# An antibody Fv against chorismate mutase

The target is chorismate mutase from Streptosporangiales.

Target sequence: MSNHSASASPAPRDASTNEEIRRLRGRIDQMDDELAELLERRALVAARVQRLKPVGYFAGRDMRRERELVERMAERAPRLGPERLAAIMGEVISAGLAAAEEEAAHTA

Starting Fv, numbered sequentially along each chain: VH: EVQLVESGGGLVQPGGSLRLSCAASGFTLDKFAIHWVRQAPGKGLEWVASILLIDGDTSYADSVKGRFTISADTSKNTAYLQMNSLRAEDTAVYYCARDGPKGSKDPEEKGFYWGQGTLVTVSS VL: DIQMTQSPSSLSASVGDRVTITCRASQSISSYLAWYQQKPGKAPKLLIYSASTLQSGVPSRFSGSRSGTDFTLTISSLQPEDFATYYCQQSYERPATFGQGTKVEIK

This is the structural model for those sequences.
Amino acid sequence: MSNHSASASPAPRDASTNEEIRRLRGRIDQMDDELAELLERRALVAARVQRLKPVGYFAGRDMRRERELVERMAERAPRLGPERLAAIMGEVISAGLAAAEEEAAHTA
Amino acid sequence: EVQLVESGGGLVQPGGSLRLSCAASGFTLDKFAIHWVRQAPGKGLEWVASILLIDGDTSYADSVKGRFTISADTSKNTAYLQMNSLRAEDTAVYYCARDGPKGSKDPEEKGFYWGQGTLVTVSS
Amino acid sequence: DIQMTQSPSSLSASVGDRVTITCRASQSISSYLAWYQQKPGKAPKLLIYSASTLQSGVPSRFSGSRSGTDFTLTISSLQPEDFATYYCQQSYERPATFGQGTKVEIK
């Protein structure tokens, strides 16, 4: 329930609504922290795989494997769906490969 | 010394089969990839198939998929290419090549080494 | 499929010349590109992998570089034993593809 004391200025948003928005943003912030940690761990594992792969063996993107991955992920994340997940995972995979490549160049 | 010796080539009629071998010495296959690459007379290089020995992952060129099978027997330190339903356009010198981990600290493991090739001729 | 376009198809040069061969990928392949040398009647020999890393035992006159999807093999001072055909090859995604080759002839 909101009780607005109207004035010449636009009324401020209900304090109860503002508090709920802040709580929800806090939950998202926590999820984003967990996502960042997972992305870091994934990038580290990907870099280890790249170092173990032979020089001339297919080390970049495998589009068939990515399609299969996205289909599996869409079952667990139906709100995003396969099209949005494909875009997201394309960026995650590309960033991981780039980071691994940059890391190798600095340690050479 | 790292060596790869291909064998099993020869003359075969269209629709026939051959099994190529790639005998490795001076290293063990277990952390390497083996590639088969062919070269038709007077032409450039064409990748055919690969196997990564760490996990047995295989891949094939579209032109040979379903007809050729790459495999390895680590106890004999040998890779194979089984070629079925051969066609005239499969005529080529077939090379095997060893490909090692990019992160290895061992200079002998970093090499990308080729055999001398074995000729496969598919003709009536 | 990723196409690799080499240029030139052939060239003639003198001992001591600086020689440059280029290879363009039809899409991004990051640095997953190799250069091979093949002499007549012989198996190919790896020169450069990962676009710019020199294979063990390859003379330092060979070098590789990348600018976007353009890759370059350079021989800083051509020697008589460098007469050969050179191929680039991408290993970024299946199927692996080679350039058509560049034949280097010594004048």

All structures and changes in binding described here are computed predictions that no experiment has checked.

## The target's P54–Y57 stretch

The first variant, H:S59N + H:D99Y, scores below the starting design, which serves as the reference. (H: and L: mark the binder's heavy and light chains; unprefixed residues are the target's.) H:D99, in CDR-H3, lies against P54, V55 and G56 and hydrogen-bonds to the backbone from V55 to Y57, while H:S59 only grazes Y57 and F58. The variant cannot be placed reliably, but tyrosine is unlikely to reproduce a compact carboxylate's hold on a backbone.

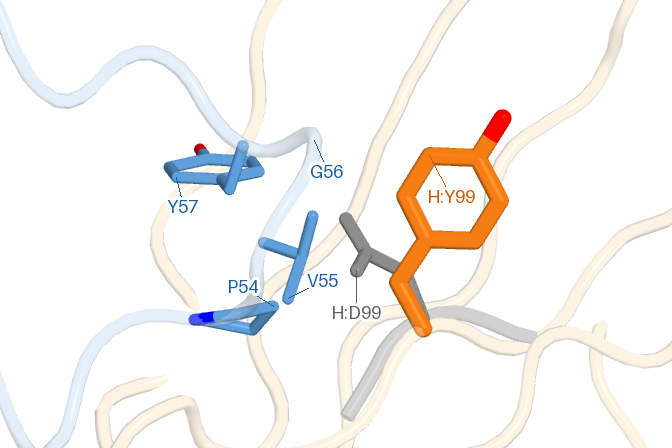
H:D99Y laid onto the reference pose beside P54, V55, G56 and Y57, with the old side chain gray, the new one orange and target residues blue. Each close-up shows one of several predicted models, with close polar atoms joined by dashes; some don't hold up in repeat predictions, and the text doesn't count them.

H:D99F + L:A96Y also has lower predicted affinity than the reference, and its pose is uncertain. Phenylalanine has no side-chain atoms that could replace the hydrogen bonds of H:D99. L:A96, in CDR-L3, has no steady target contact to lose, though a tyrosine there could add crowding.

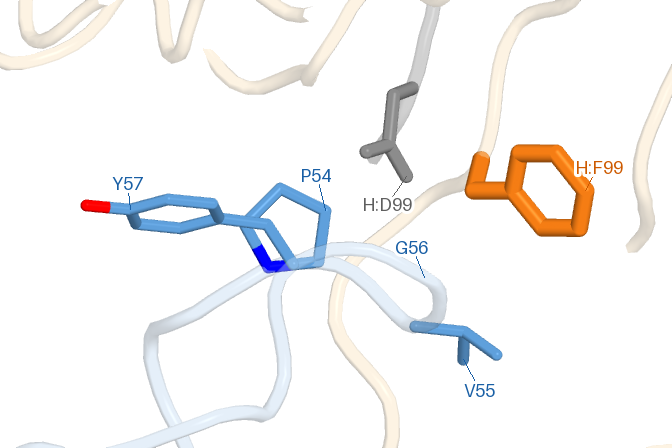
H:D99F with target residues P54, V55, G56 and Y57.

With H:L52E + L:S31K, predicted affinity is lower. In the reference, H:L52 of CDR-H2 rests on the nonpolar ring of P54, and L:S31 of CDR-L1 hydrogen-bonds to E101. Lysine might seem a natural partner for that glutamate, but no dependable pose emerges to show such a pairing.

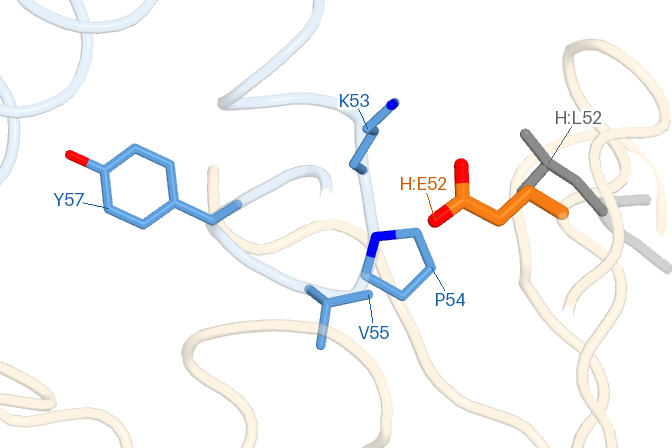
H:L52E with target residues K53, P54, V55 and Y57.

H:P101R + L:S91N scores below the reference. H:P101 of CDR-H3 touches the target's L52, and L:S91 of CDR-L3 sits against G56. Both replacements are larger, but the variant's placement is too uncertain to show whether either is accommodated.

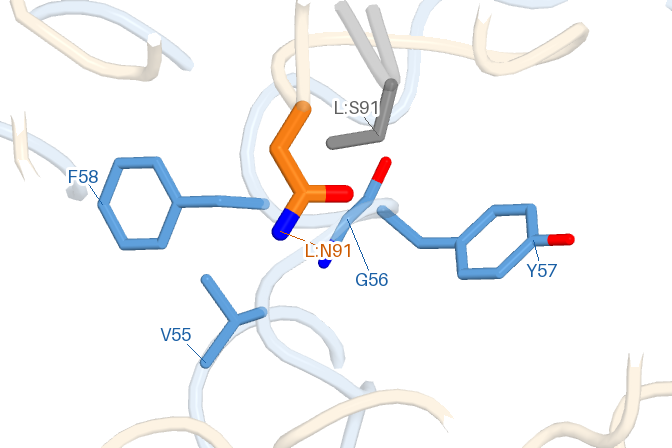
L:S91N with target residues V55, G56, Y57 and F58.

On its own, H:L52K gives lower predicted affinity, again without a trustworthy pose. Variants carrying either charge here have now fallen short, which suggests that P54 favors a nonpolar neighbor such as the original leucine.

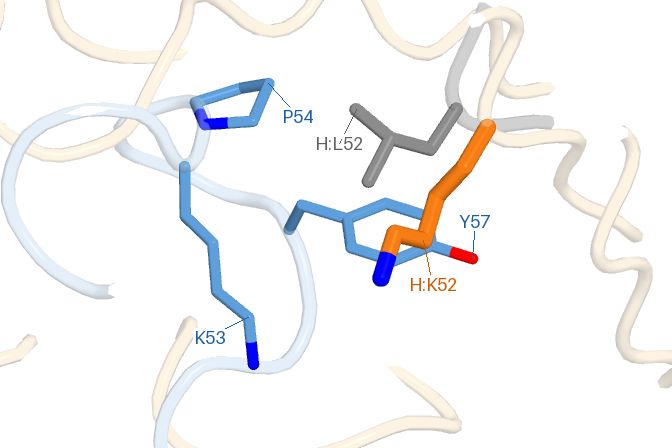
H:L52K laid onto the reference pose near K53, P54 and Y57.

## The light chain, the F58–M63 stretch and the helices

The CDR-L3 variant L:E93A + L:R94T scores below the reference. L:E93 only brushes R61 and M63, whereas L:R94 lies against F58 and forms a salt bridge with D62. Threonine lacks both the reach and the charge for that bridge, a plausible cost, although the new pose is unresolved.

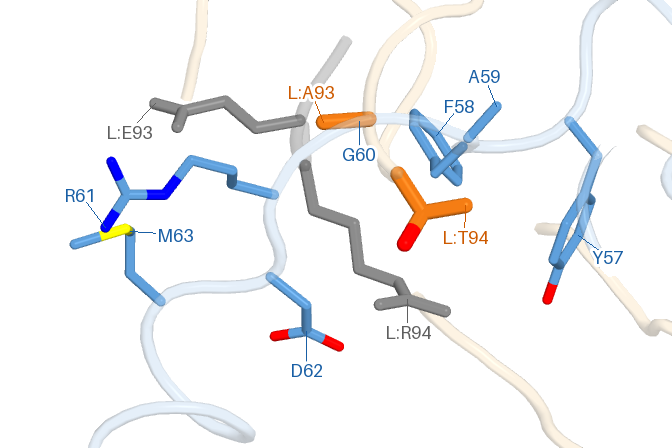
L:E93A + L:R94T laid onto the reference pose along target residues Y57 to M63.

Predicted affinity is lower for H:S59T + L:Y32K. The CDR-H2 change is conservative and affects a marginal contact. The CDR-L1 change removes a ring that hydrogen-bonds to Q50 and covers A59. That seems the greater disturbance, but there is no reliable model to confirm it.

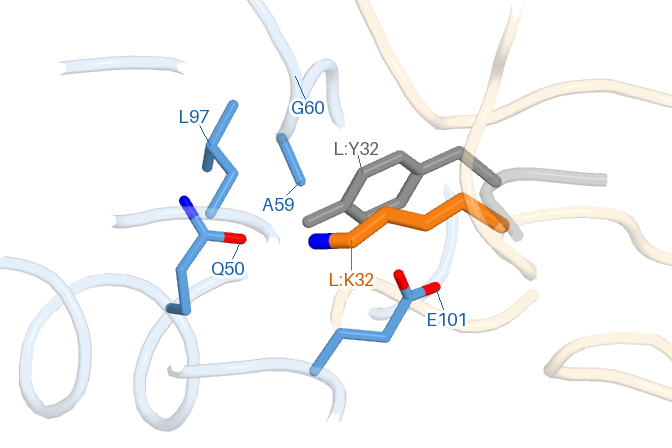
L:Y32K laid onto the reference pose among Q50, A59, G60, L97 and E101.

H:G103K + L:Y32F has higher predicted affinity and becomes the reference. Without its hydroxyl, L:F32 gives up the bond to Q50, but the ring now meets G60, L97 and E101 as well as A59. In CDR-H3, H:K103 loses the glycine's backbone hydrogen bond to R51 and only skims that residue. Elsewhere, L:Y92 gains a hydrogen bond to R61, while H:D99 loses its bond to V55. Broader ring packing may outweigh the lost bonds, though neither mutation is tested alone.

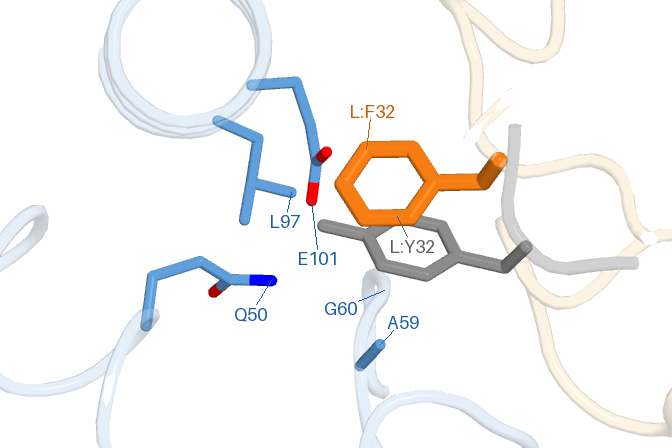
L:Y32F with target residues Q50, A59, G60, L97 and E101.

The single framework mutation L:Y49W scores above this reference and is carried forward. Tyrosine touches only V55, while tryptophan keeps that contact and extends to A105 and A108 at the target's C-terminal end. Alanines leave a shallow nonpolar surface that a broad indole can cover, which probably explains the gain. H:K102 also picks up backbone hydrogen bonds to R51 and K53.

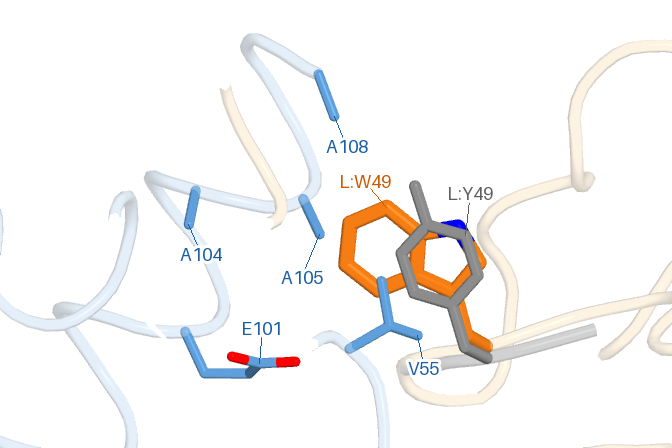
L:Y49W with target residues V55, E101, A104, A105 and A108.

## Around the target's K53, P54 and F58

For H:A33F + H:D57V, predicted affinity is lower. The small H:A33 of CDR-H1 fits against P54 and F58, yet the larger phenylalanine hardly reaches P54. In CDR-H2, valine forfeits the F58 contact and R64 salt bridge of H:D57, although it also removes a like charge near D62. The pose shifts and H:L52 leaves P54 and F58, so added bulk may be displacing the loop.

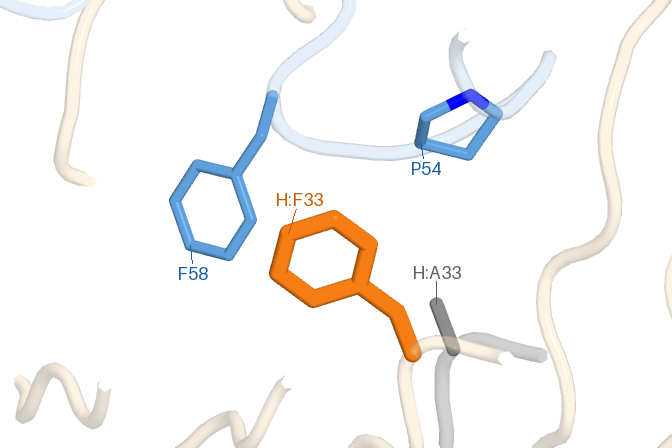
H:A33F with target residues P54 and F58.

H:P101R + L:E93I scores above the reference and replaces it. H:R101 trades the proline's contact with the target's L52 for packing against P54 and a hydrogen bond to the R51 backbone. L:I93 supplies a nonpolar partner for M63, where glutamate only brushed R61. The pose shifts, bringing F58 against the framework residues H:V37 and H:W47 and letting H:D55 form a salt bridge with K53. H:P101R appeared earlier in a lower-scoring variant, so its effect may depend on the accompanying mutations.

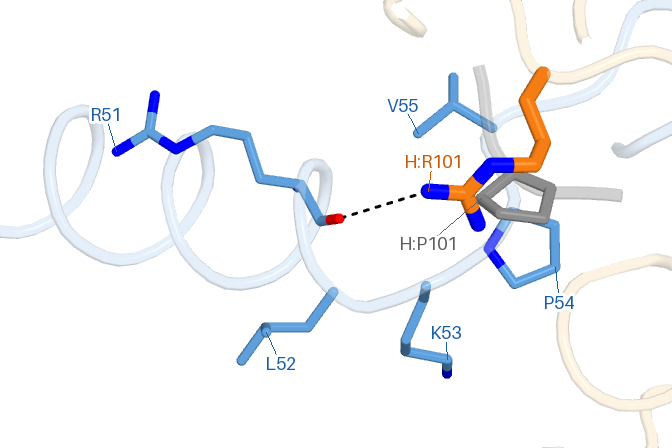
H:P101R with target residues R51, L52, K53, P54 and V55.

Predicted affinity is far lower with H:D55N + L:F32I. Asparagine resembles aspartate in shape but is uncharged, and the salt bridge from CDR-H2 to K53 disappears. L:I32 still touches E101 but loses the ring's contact with L97. Both mutations look conservative, yet each removes an interaction, and their shares of the loss cannot be separated.

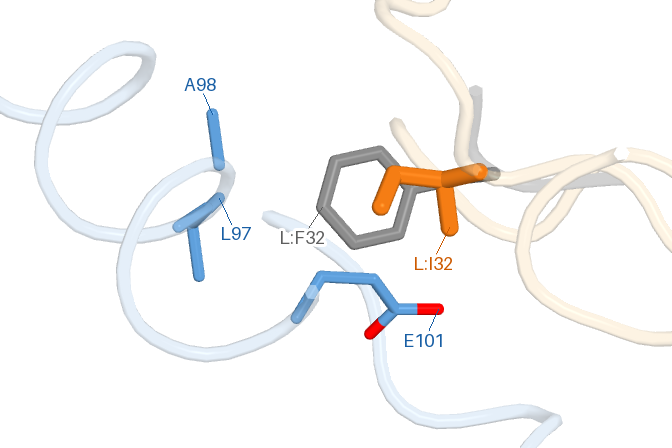
L:F32I with target residues L97, A98 and E101.

H:F112M + L:S30L raises predicted affinity and becomes the reference. At the base of CDR-H3, methionine contacts Y57 and F58 just as phenylalanine does, and H:W114 now reaches F58 too. A flexible side chain may let that target ring settle further between the variable domains. L:L30 lightly touches S94 and A98, where serine had no steady contact, and L:I93 adds R61. These modest changes do not reveal which mutation matters more.

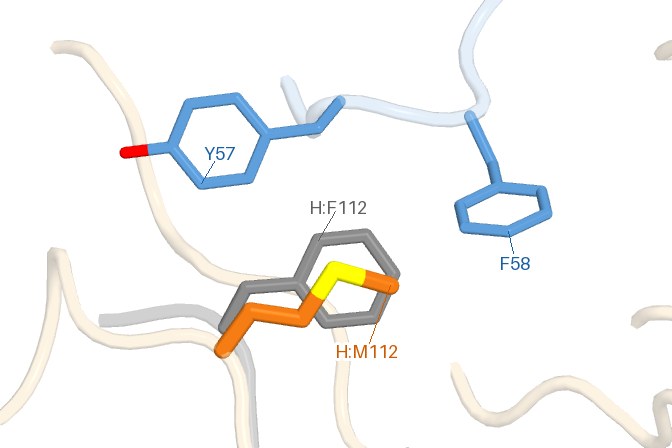
H:F112M with target residues Y57 and F58.

## CDR-L1, CDR-L3 and the heavy-chain loops

L:F32T + L:Y92V scores far below the reference. Threonine loses L97 and scarcely reaches E101. L:V92 keeps the backbone-to-backbone hydrogen bond with R61 but loses the tyrosine's other bond to R61 and its packing against R61 and S94. L:R94 also stops resting on R61. Short, branched side chains apparently cannot span the space these rings fill.

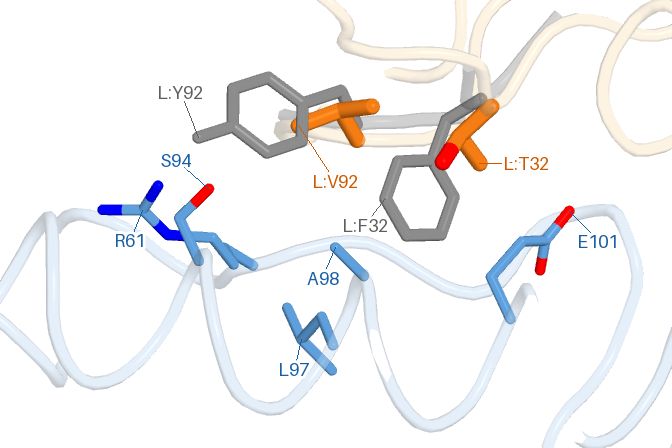
L:F32T + L:Y92V with target residues R61, S94, L97, A98 and E101.

With H:I54D + H:G100S, predicted affinity is far lower. Position H:54 stays at the fringe of L52, K53 and P54 with either side chain. H:S100 gains a contact with Y57, but H:K102 loses its hydrogen bonds to the V55 and G56 backbone, and H:L52 leaves P54. Glycine may permit a CDR-H3 conformation that serine disturbs, although the new charge at H:54 could also contribute.

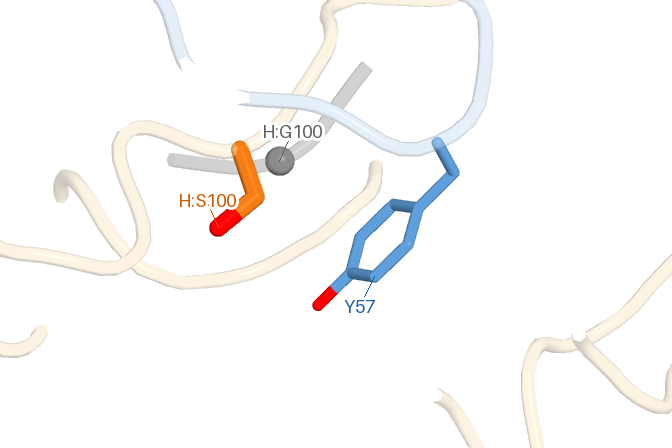
H:G100S with target residue Y57.

L:L30W + L:I93M scores below the reference. Tryptophan makes firmer contact with S94 than leucine does, and L:F32 gains A98. Methionine keeps M63 but loses the isoleucine's contact with R61. With gains as well as a loss, the contacts do not clearly explain the result.

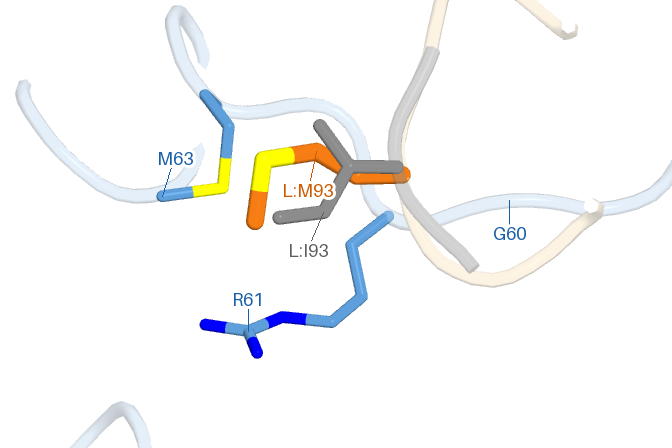
L:I93M with target residues G60, R61 and M63.

H:D99W + H:G100F has far lower predicted affinity. In the reference, H:D99 hydrogen-bonds to the backbone of Y57 and F58, whereas tryptophan merely lies against V55 and G56. H:F100 touches V55 and bonds to its backbone, but the pose shifts and H:K102 loses its bonds to V55 and G56. The added rings seem to disrupt a close polar fit that their packing cannot replace.

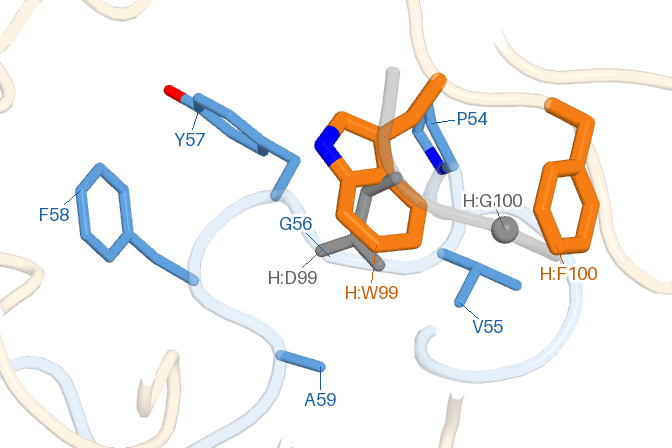
H:D99W + H:G100F along target residues P54 to A59.

## What the target asks of a binder

The best design carries H:P101R + H:G103K + H:F112M + L:S30L + L:Y32F + L:Y49W + L:E93I. Its predicted affinity is far higher than that of the starting Fv, and its interface is modelled with confidence.

Final sequence: VH: EVQLVESGGGLVQPGGSLRLSCAASGFTLDKFAIHWVRQAPGKGLEWVASILLIDGDTSYADSVKGRFTISADTSKNTAYLQMNSLRAEDTAVYYCARDGRKKSKDPEEKGMYWGQGTLVTVSS VL: DIQMTQSPSSLSASVGDRVTITCRASQSILSFLAWYQQKPGKAPKLLIWSASTLQSGVPSRFSGSRSGTDFTLTISSLQPEDFATYYCQQSYIRPATFGQGTKVEIK

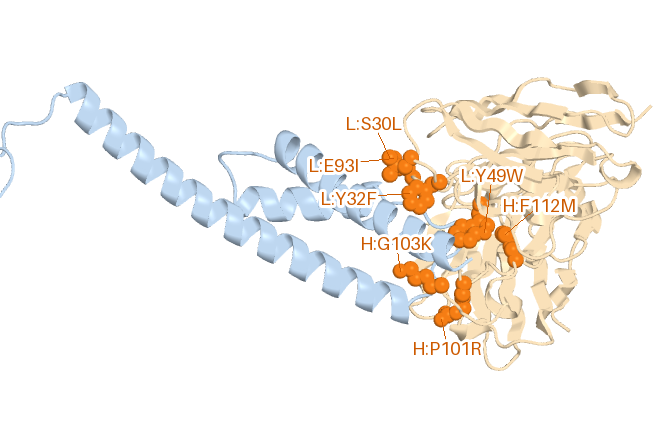
The whole final complex, with the target pale blue, the binder pale orange and the side chains that differ from the start as orange spheres.

The predictions favor a binder that receives the target's Y57 and F58 between its variable domains. F58 sits in a largely nonpolar pocket that includes H:V37, H:W47, H:M112, H:W114 and L:F98, while Y57 lies against L:L46, L:W49 and H:M112. The loop's backbone calls for hydrogen-bonding partners, supplied by H:D99 and H:K102, with glycine retained at H:100. P54 is covered by H:L52 and H:R101.

On the helical surface, the predictions favor aromatic side chains: tryptophan at L:49 over A104, A105 and A108, phenylalanine at L:32 against L97 and E101, and tyrosine at L:92 between R61 and S94. Isoleucine at L:93 suits M63. Complementary charges surround this core, pairing H:D55 with K53, H:K102 with E101, H:K103 with E103 and L:R94 with D62.

The changes to avoid are aromatic bulk at H:33, H:99 or H:100, charge at H:52, loss of the rings at L:32 and L:92, and removal of the charges at H:55 and L:94. Only L:Y49W and H:L52K are tested singly, so the other preferences are inferences from paired mutations and modelled contacts.